# Fitting a nanobody to a helical surface of charges and hydrophobic side chains

A protein surface that mixes arginine and lysine with aliphatic and aromatic residues poses a chemical problem: a binder has to cover the oily patches without stripping water from charges it cannot pair. Here that surface was a mostly helical site on a DUF2267 domain-containing protein from Hyphomicrobiales. Every structure and binding outcome below was computed, with no affinity measurement behind it.

Target sequence: MAQLRMFAEEAPPPPAATVDPERVRRKLAAFLAEVRESGAQGLSLERRRLIETVVPQMTRWLPKDEAERTRKAFSEALAA

Starting nanobody: EVQLVESGGGLVQAGGSLRLSCVASGITISDNIIAWYRQPPGNERDWVATINGDEPDYADSVKGRFTVSRDNAKNTLYLQMNSLEPEDTATYYCWDLDDEIWGQGTLVTVSS

Computed backbone of the complex, before any changes:
Amino acid sequence: MAQLRMFAEEAPPPPAATVDPERVRRKLAAFLAEVRESGAQGLSLERRRLIETVVPQMTRWLPKDEAERTRKAFSEALAA
Amino acid sequence: EVQLVESGGGLVQAGGSLRLSCVASGITISDNIIAWYRQPPGNERDWVATINGDEPDYADSVKGRFTVSRDNAKNTLYLQMNSLEPEDTATYYCWDLDDEIWGQGTLVTVSS
């Protein structure tokens, strides 16, 4: 029967957000501030590698649009 | 003091299985975000798996072969590795997001 609504109106399941997004945001913001303050050239190689290694995975815990903006911000900060 | 101690690594033939453990102290593993990374010889660390609340997440290269789980009573994170391949050879580390702490690593060598 015409319960198109059974398919189209169901909210998608929430993203994988059982992790507290605010905790992730604070940590990412701290990393980003560090990159911006030091500049890409001011970070040690080890510190830069750490940030480049963990940030992409950390953003997977954020909502999709926010994750994309965050990854872009890091890309820009590390290129500067 | 927060510590993560990995164990369970060793030498295994291709197609074999291993289970790694990461025992945490100084934090409660269920209240924290802890992930598995690996570093192949001569290469950089790569993400392997995370458990996010009740939802696991895996790198494409291990999906279907590796399973992450935890035992809260033992404060331990596990990585069950099946159908191992030589390219899985690496030192495996657990990583704590909030404290930015790595464990010492446990070596897995997969021979053909």

Numbering runs sequentially along each chain rather than by an antibody scheme.

At the start, the binder's acidic E44, D57, D98 and E100 paired with the target's R49, R60, R23, and K27 and R47, respectively. Binder residues Y37, W95 and W102 covered the target's L50, T53 and V54, while the CDR2 loop lay by target V19, Q57 and W61.

## 1. G53Q

G53Q produced a large predicted gain. The CDR2 glycine had only grazed target T18 and V19, whereas glutamine packed against V19. Binder E55 also reached V19, I33 moved from V19 to target R23, and binder N52 lost its hydrogen bond to the V19 backbone. The added packing may have outweighed that loss. This candidate became the running best.

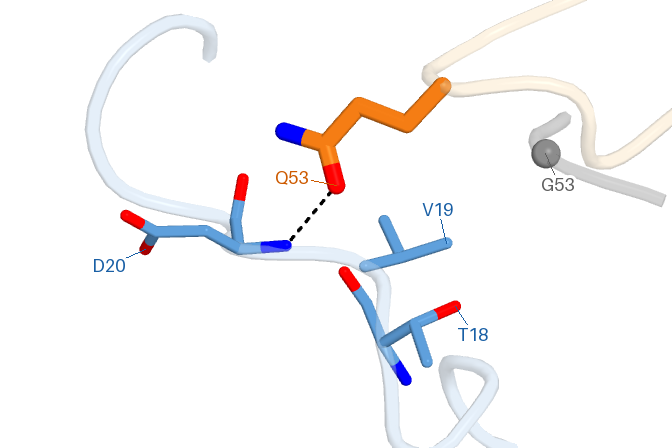
G53Q beside target T18, V19 and D20, with the old side chain gray, the new one orange and target residues blue. Each close-up shows one of several predicted models, with close polar atoms joined by dashes; a bond that most other predictions lack is treated as absent in the text.

## 2. N52I

N52I was predicted to weaken binding greatly. Isoleucine kept the asparagine's contact with target W61 and added V19, so the contacts did not explain the loss. The G53Q design remained the running best.

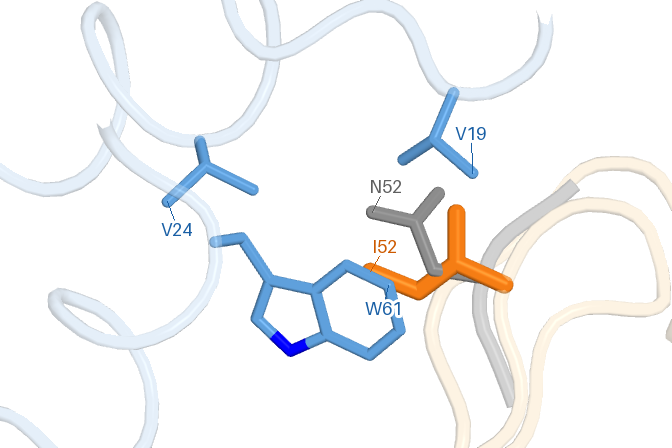
N52I with target V19, V24 and W61.

## 3. N52I+D57R

N52I+D57R underperformed the running best in silico. Binder I52 lay against target D20 and W61, and arginine at 57 traded the salt bridge with target R60 for a hydrogen bond to its backbone. Binder Q53 gained a hydrogen bond to the target V19 backbone, while binder I33 and E55 lost packing. The penalty was smaller than for N52I alone, perhaps because the new bonds partly compensated.

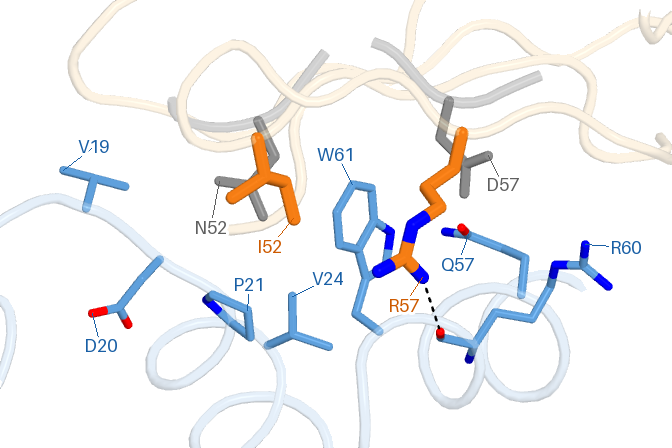
D57R and N52I near target D20, R60 and W61.

## 4. E55P+Y58F

E55P+Y58F was expected to reduce affinity. Proline gave up the glutamate's packing on target V19 and W61, and the binder backbone at 53 and 55 bonded to target T18. Binder N52 and D57 also left W61, while position 58 still only brushed target R60. Poorer coverage of the tryptophan was a plausible cause.

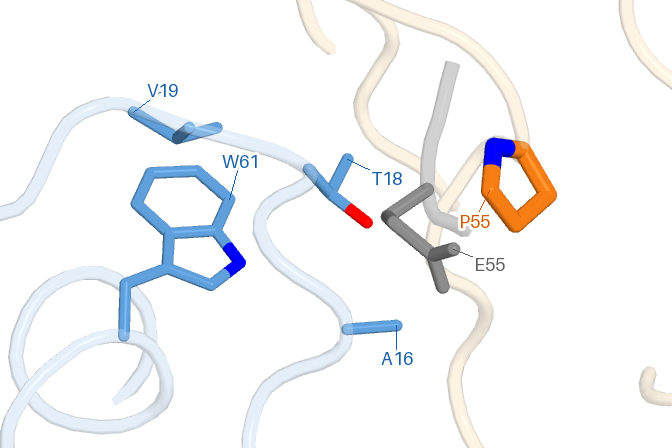
E55P with target T18, V19 and W61.

## 5. I33N+T50N+D57N+L97D

I33N+T50N+D57N+L97D was predicted to be very harmful, and no reliable binding arrangement emerged. Polar groups replaced hydrophobic side chains that had touched target R23, K27 and M58. The partner of target Q57 changed, and the charge facing R60 disappeared. No single substitution could be blamed.

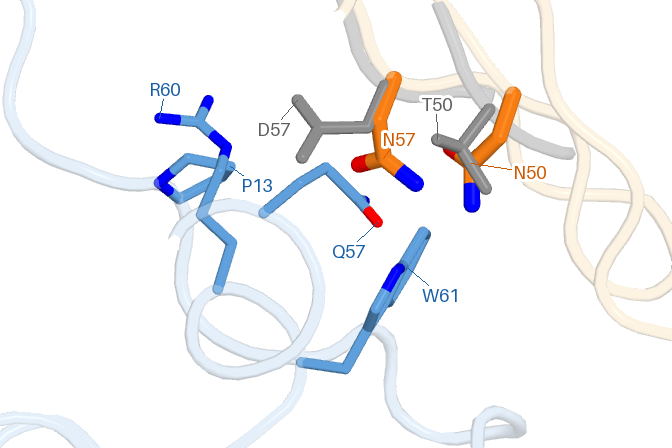
D57N and T50N laid onto the earlier pose, near target Q57, R60 and W61.

## 6. I33V+W95F+L97F+E100R

I33V+W95F+L97F+E100R brought a large predicted loss and left the binder's placement uncertain. Binder E100 had paired with target K27 and R47, which would probably repel an arginine. Shrinking binder W95 may also have uncovered target L50 and V54, although these effects were not separated.

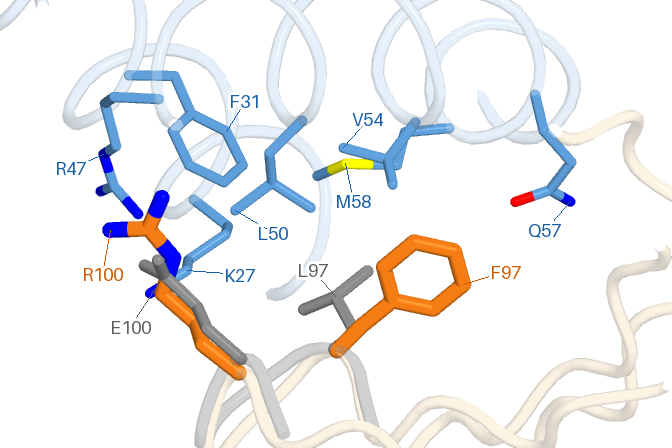
E100R and L97F superimposed on the earlier pose, with target K27, F31, R47 and M58.

## 7. N32Q+N52V

N32Q+N52V underperformed by a wide margin in silico. Binder position 32, in CDR1, stayed at the fringe of target R23. Valine at 52 touched target V19 in place of W61, and the binder's framework Y37 lost target V54. The exchange may have loosened packing across the site.

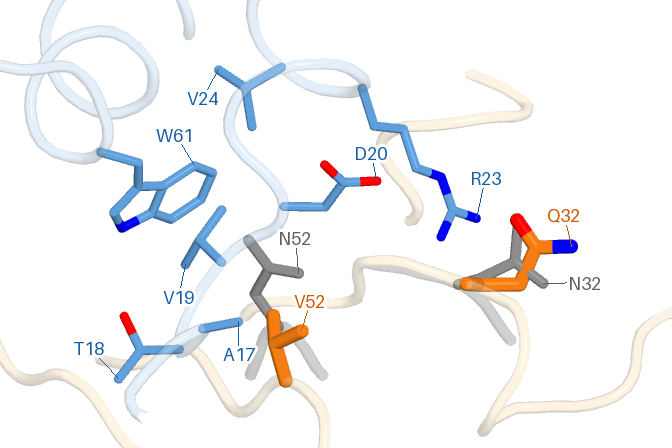
N52V and N32Q near target V19, R23 and W61.

## 8. N52P+Y58H+D98Y+E100K

N52P+Y58H+D98Y+E100K was expected to reduce affinity sharply. The complex could not be modelled with confidence. Besides altering CDR2, this candidate removed the CDR3 carboxylates that had paired with target R23, K27 and R47, so lost charge complementarity probably contributed.

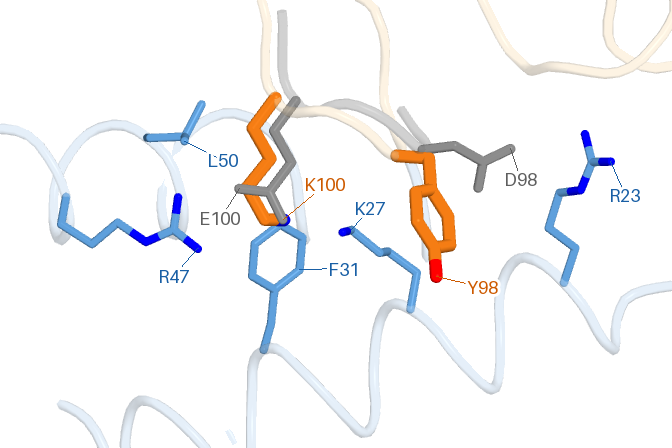
E100K and D98Y placed on the earlier pose, beside target R23, K27 and R47.

## 9. T50R+N52G+D57R+L97F

For T50R+N52G+D57R+L97F, the predicted loss was large, with no dependable structure to inspect. Binder T50 had hydrogen-bonded to target Q57, and binder D57 had paired with target R60. Arginines at both positions may have crowded this region and concentrated positive charge there.

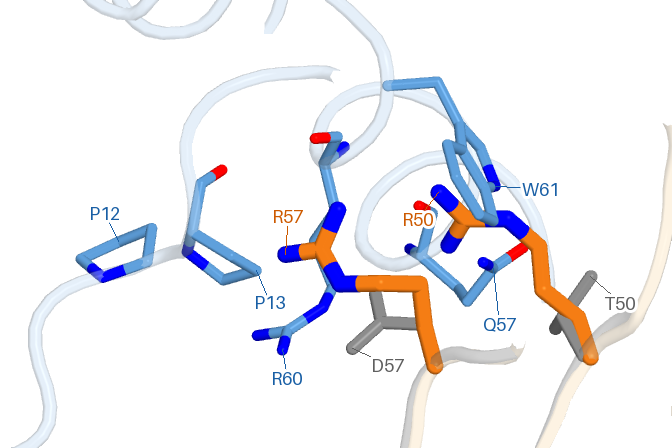
D57R and T50R laid onto the earlier pose, with target Q57, R60 and W61.

## 10. T50H+N52Y+E55Y+W95I

T50H+N52Y+E55Y+W95I was predicted to weaken binding severely, and its pose was unresolved. The replaced CDR2 residues had all touched target W61, where several new rings may not have fitted together. The tryptophan covering target L50 and V54 was removed as well.

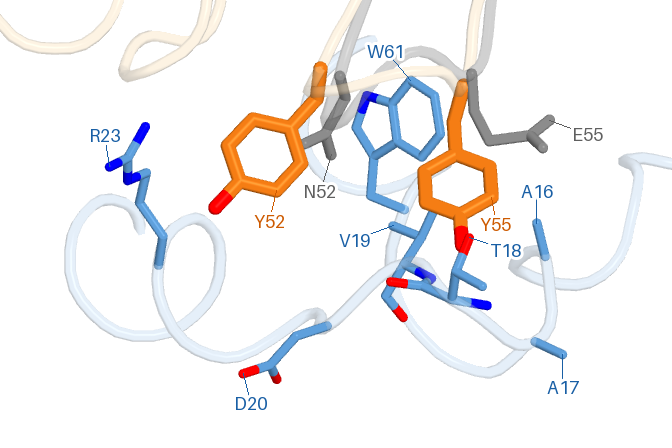
E55Y and N52Y overlaid on the earlier pose, near target T18, V19 and W61.

## 11. N32S+D57N+L97P+D98W

N32S+D57N+L97P+D98W was predicted to be harmless, about level with the running best, and was not carried forward. In a shifted pose, the salt bridges to target R23 and R60 were gone, binder S32 had no steady partner, and P97 kept only target M58. Binder W98, however, spread across target R23, V24, K27 and M58, and binder I33 moved to target Q57 and M58. This new packing may have offset the missing charge pairs.

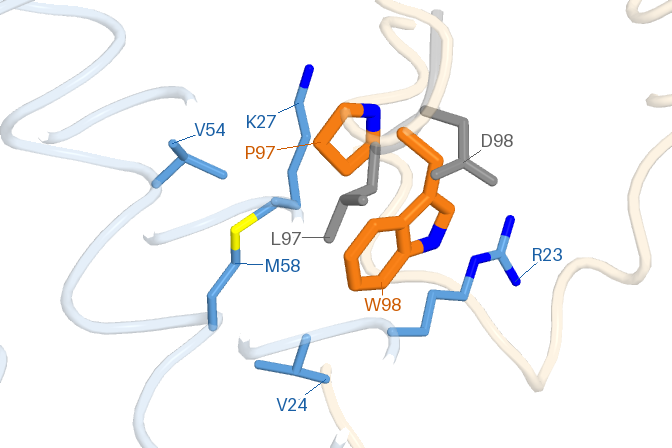
D98W and L97P with target R23, V24, K27 and M58.

## 12. D57N

D57N alone was predicted to be very harmful and gave no trustworthy pose. Asparagine resembles aspartate in size but lacks its charge, which pointed to the salt bridge with target R60. That bridge apparently mattered in this arrangement, although the shifted candidate 11 had managed without it.

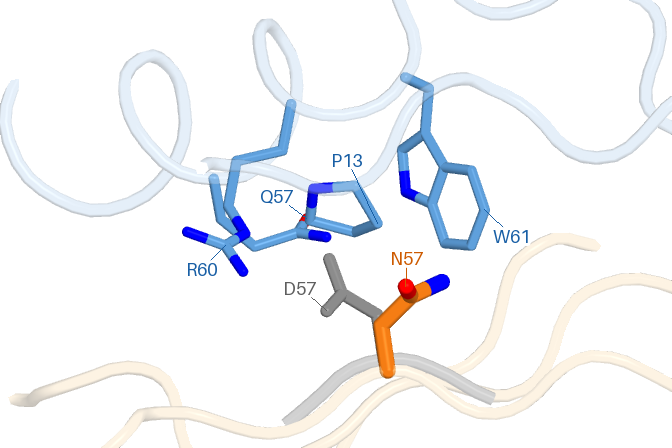
D57N placed on the earlier pose, beside target Q57, R60 and W61.

## 13. N52V+E100D

N52V+E100D led to a large predicted loss, without a settled binding mode. Aspartate kept the charge at binder position 100 but may have been too short to reach target K27 and R47. Because N52V had also appeared in candidate 7, the change beside target W61 was an equally reasonable suspect.

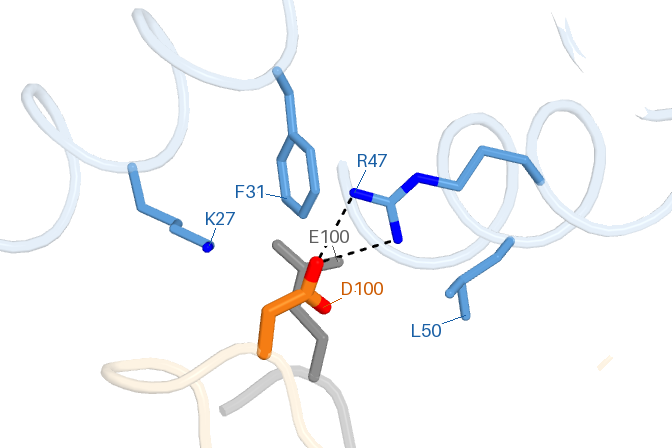
E100D with target K27, F31 and R47.

## 14. I33K+Q53W

In silico, I33K+Q53W greatly underperformed and could not be placed reliably. Binder I33 had rested against target R23, where lysine would bring like charges together. Tryptophan may also have been too bulky for the glutamine's place beside target V19.

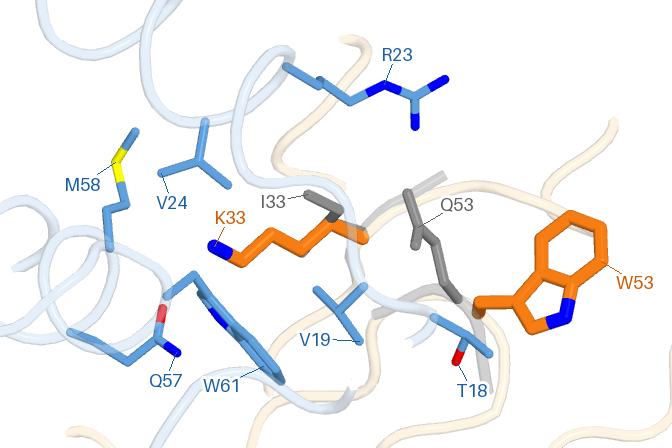
Q53W and I33K laid onto the earlier pose, near target V19, R23 and W61.

## 15. T50K

T50K was expected to reduce affinity substantially, and no convincing complex was found. Threonine had hydrogen-bonded to target Q57 and packed against Q57 and W61. A long, positive side chain probably suited this spot poorly, especially with target R60 nearby.

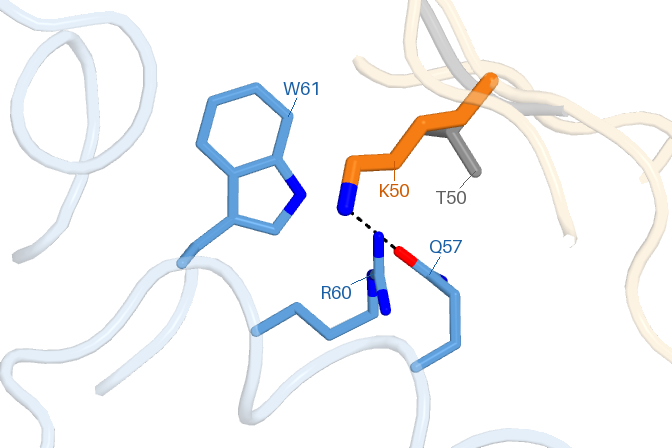
T50K beside target Q57, R60 and W61.

## 16. E100K

E100K caused a large predicted loss, leaving the binding geometry in doubt. Glutamate had packed against target K27 and F31 and formed salt bridges with K27 and R47. Reversing its charge likely turned attraction into repulsion, consistent with candidates 6 and 8.

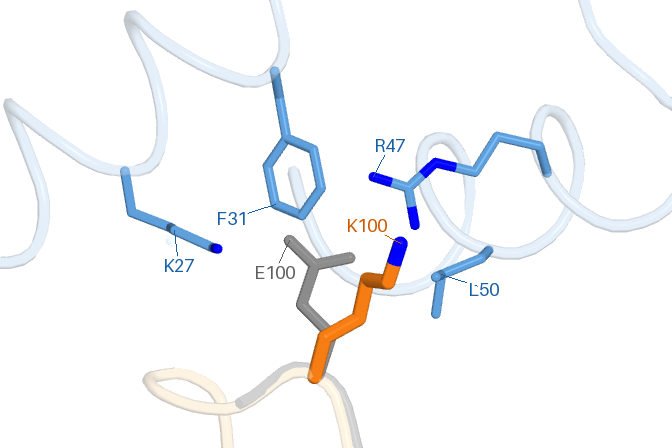
E100K superimposed on the earlier pose, with target K27, F31 and R47.

## 17. E55K+L97F

E55K+L97F was predicted to strengthen binding and became the running best, with G53Q retained. Lysine kept the glutamate's contacts with target V19 and W61. Phenylalanine preserved the leucine's packing on target K27 and M58 and extended it to L28 and F31, while binder I33 gained M58. Broader hydrophobic contact was a plausible explanation, but L97F was never tested alone and had also appeared in losing candidates 6 and 9.

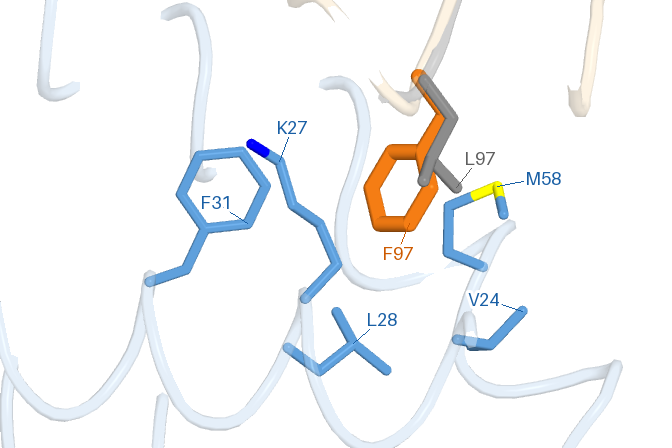
L97F among target K27, L28, F31 and M58.

## 18. N32H+T50Q+N52I+F97D

N32H+T50Q+N52I+F97D outperformed the running best in silico and replaced it. The pose shifted. Binder Q50 kept the threonine's hydrogen bond to target Q57 and added bonds to the Q57 backbone and W61. Binder I52 packed on target R60 as well as W61, while H32 remained peripheral. Binder D97 gave up target K27, L28 and F31 but kept M58 and hydrogen-bonded to Q57. Elsewhere, binder D31 bonded to target T18, and binder I33 moved to target V19 and W61.

Isoleucine at 52 and aspartate at 97 had both featured in predicted losses. Their new neighbours and the altered pose may have accommodated them, but no substitution could take individual credit.

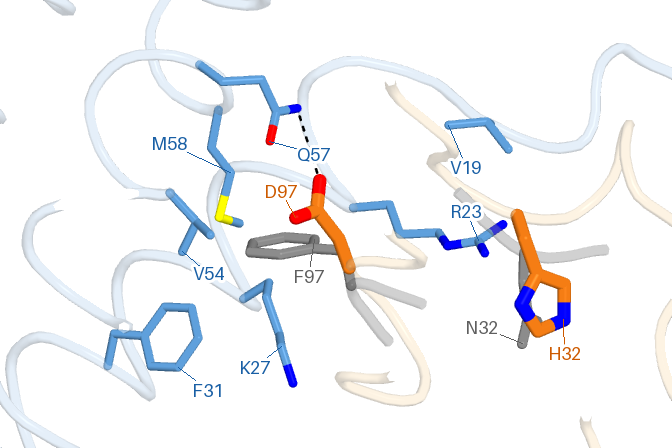
F97D and N32H with target V19, R23, Q57 and M58.

## The resulting design

Candidate 18 was the best overall, a large predicted gain over the start with a confidently modelled interface. Relative to the starting nanobody, it carried N32H+T50Q+N52I+G53Q+E55K+L97D.

Final sequence: EVQLVESGGGLVQAGGSLRLSCVASGITISDHIIAWYRQPPGNERDWVAQIIQDKPDYADSVKGRFTVSRDNAKNTLYLQMNSLEPEDTATYYCWDDDDEIWGQGTLVTVSS

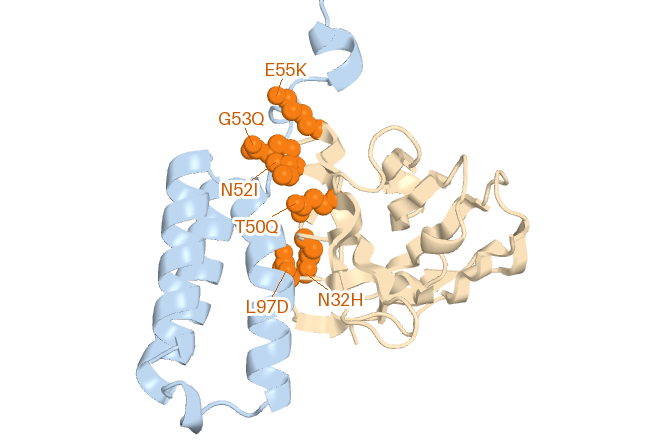
The whole final complex, with the target pale blue, the binder pale orange and side chains that differ from the start as orange spheres.

## What this target wants from a binder

The predictions favored acidic binder residues opposite the target's basic ones: E100 against K27 and R47, D57 against R60, and D98 against R23. Single substitutions supported the importance of E100 and D57, whereas D98 could be replaced by tryptophan in one combination without a net loss.

The favored designs also kept aromatic packing, with binder W95 and W102 on target L50, Y37 on target T53 and V54, and W47 on target Q57 and R60, although none of these was varied alone. In CDR2, the predictions favored a neutral hydrogen-bonding side chain at 50, threonine or glutamine, facing target Q57, and glutamine over glycine at 53.

Binder positions 52 and 97 depended on context. Isoleucine at 52 was part of a predicted gain only alongside other changes, and 97 could offer either hydrophobic packing or a hydrogen bond to target Q57. The predictions argued against positive charge at binder positions 50 and 100, and against neutralizing D57 or introducing I52 without compensating changes.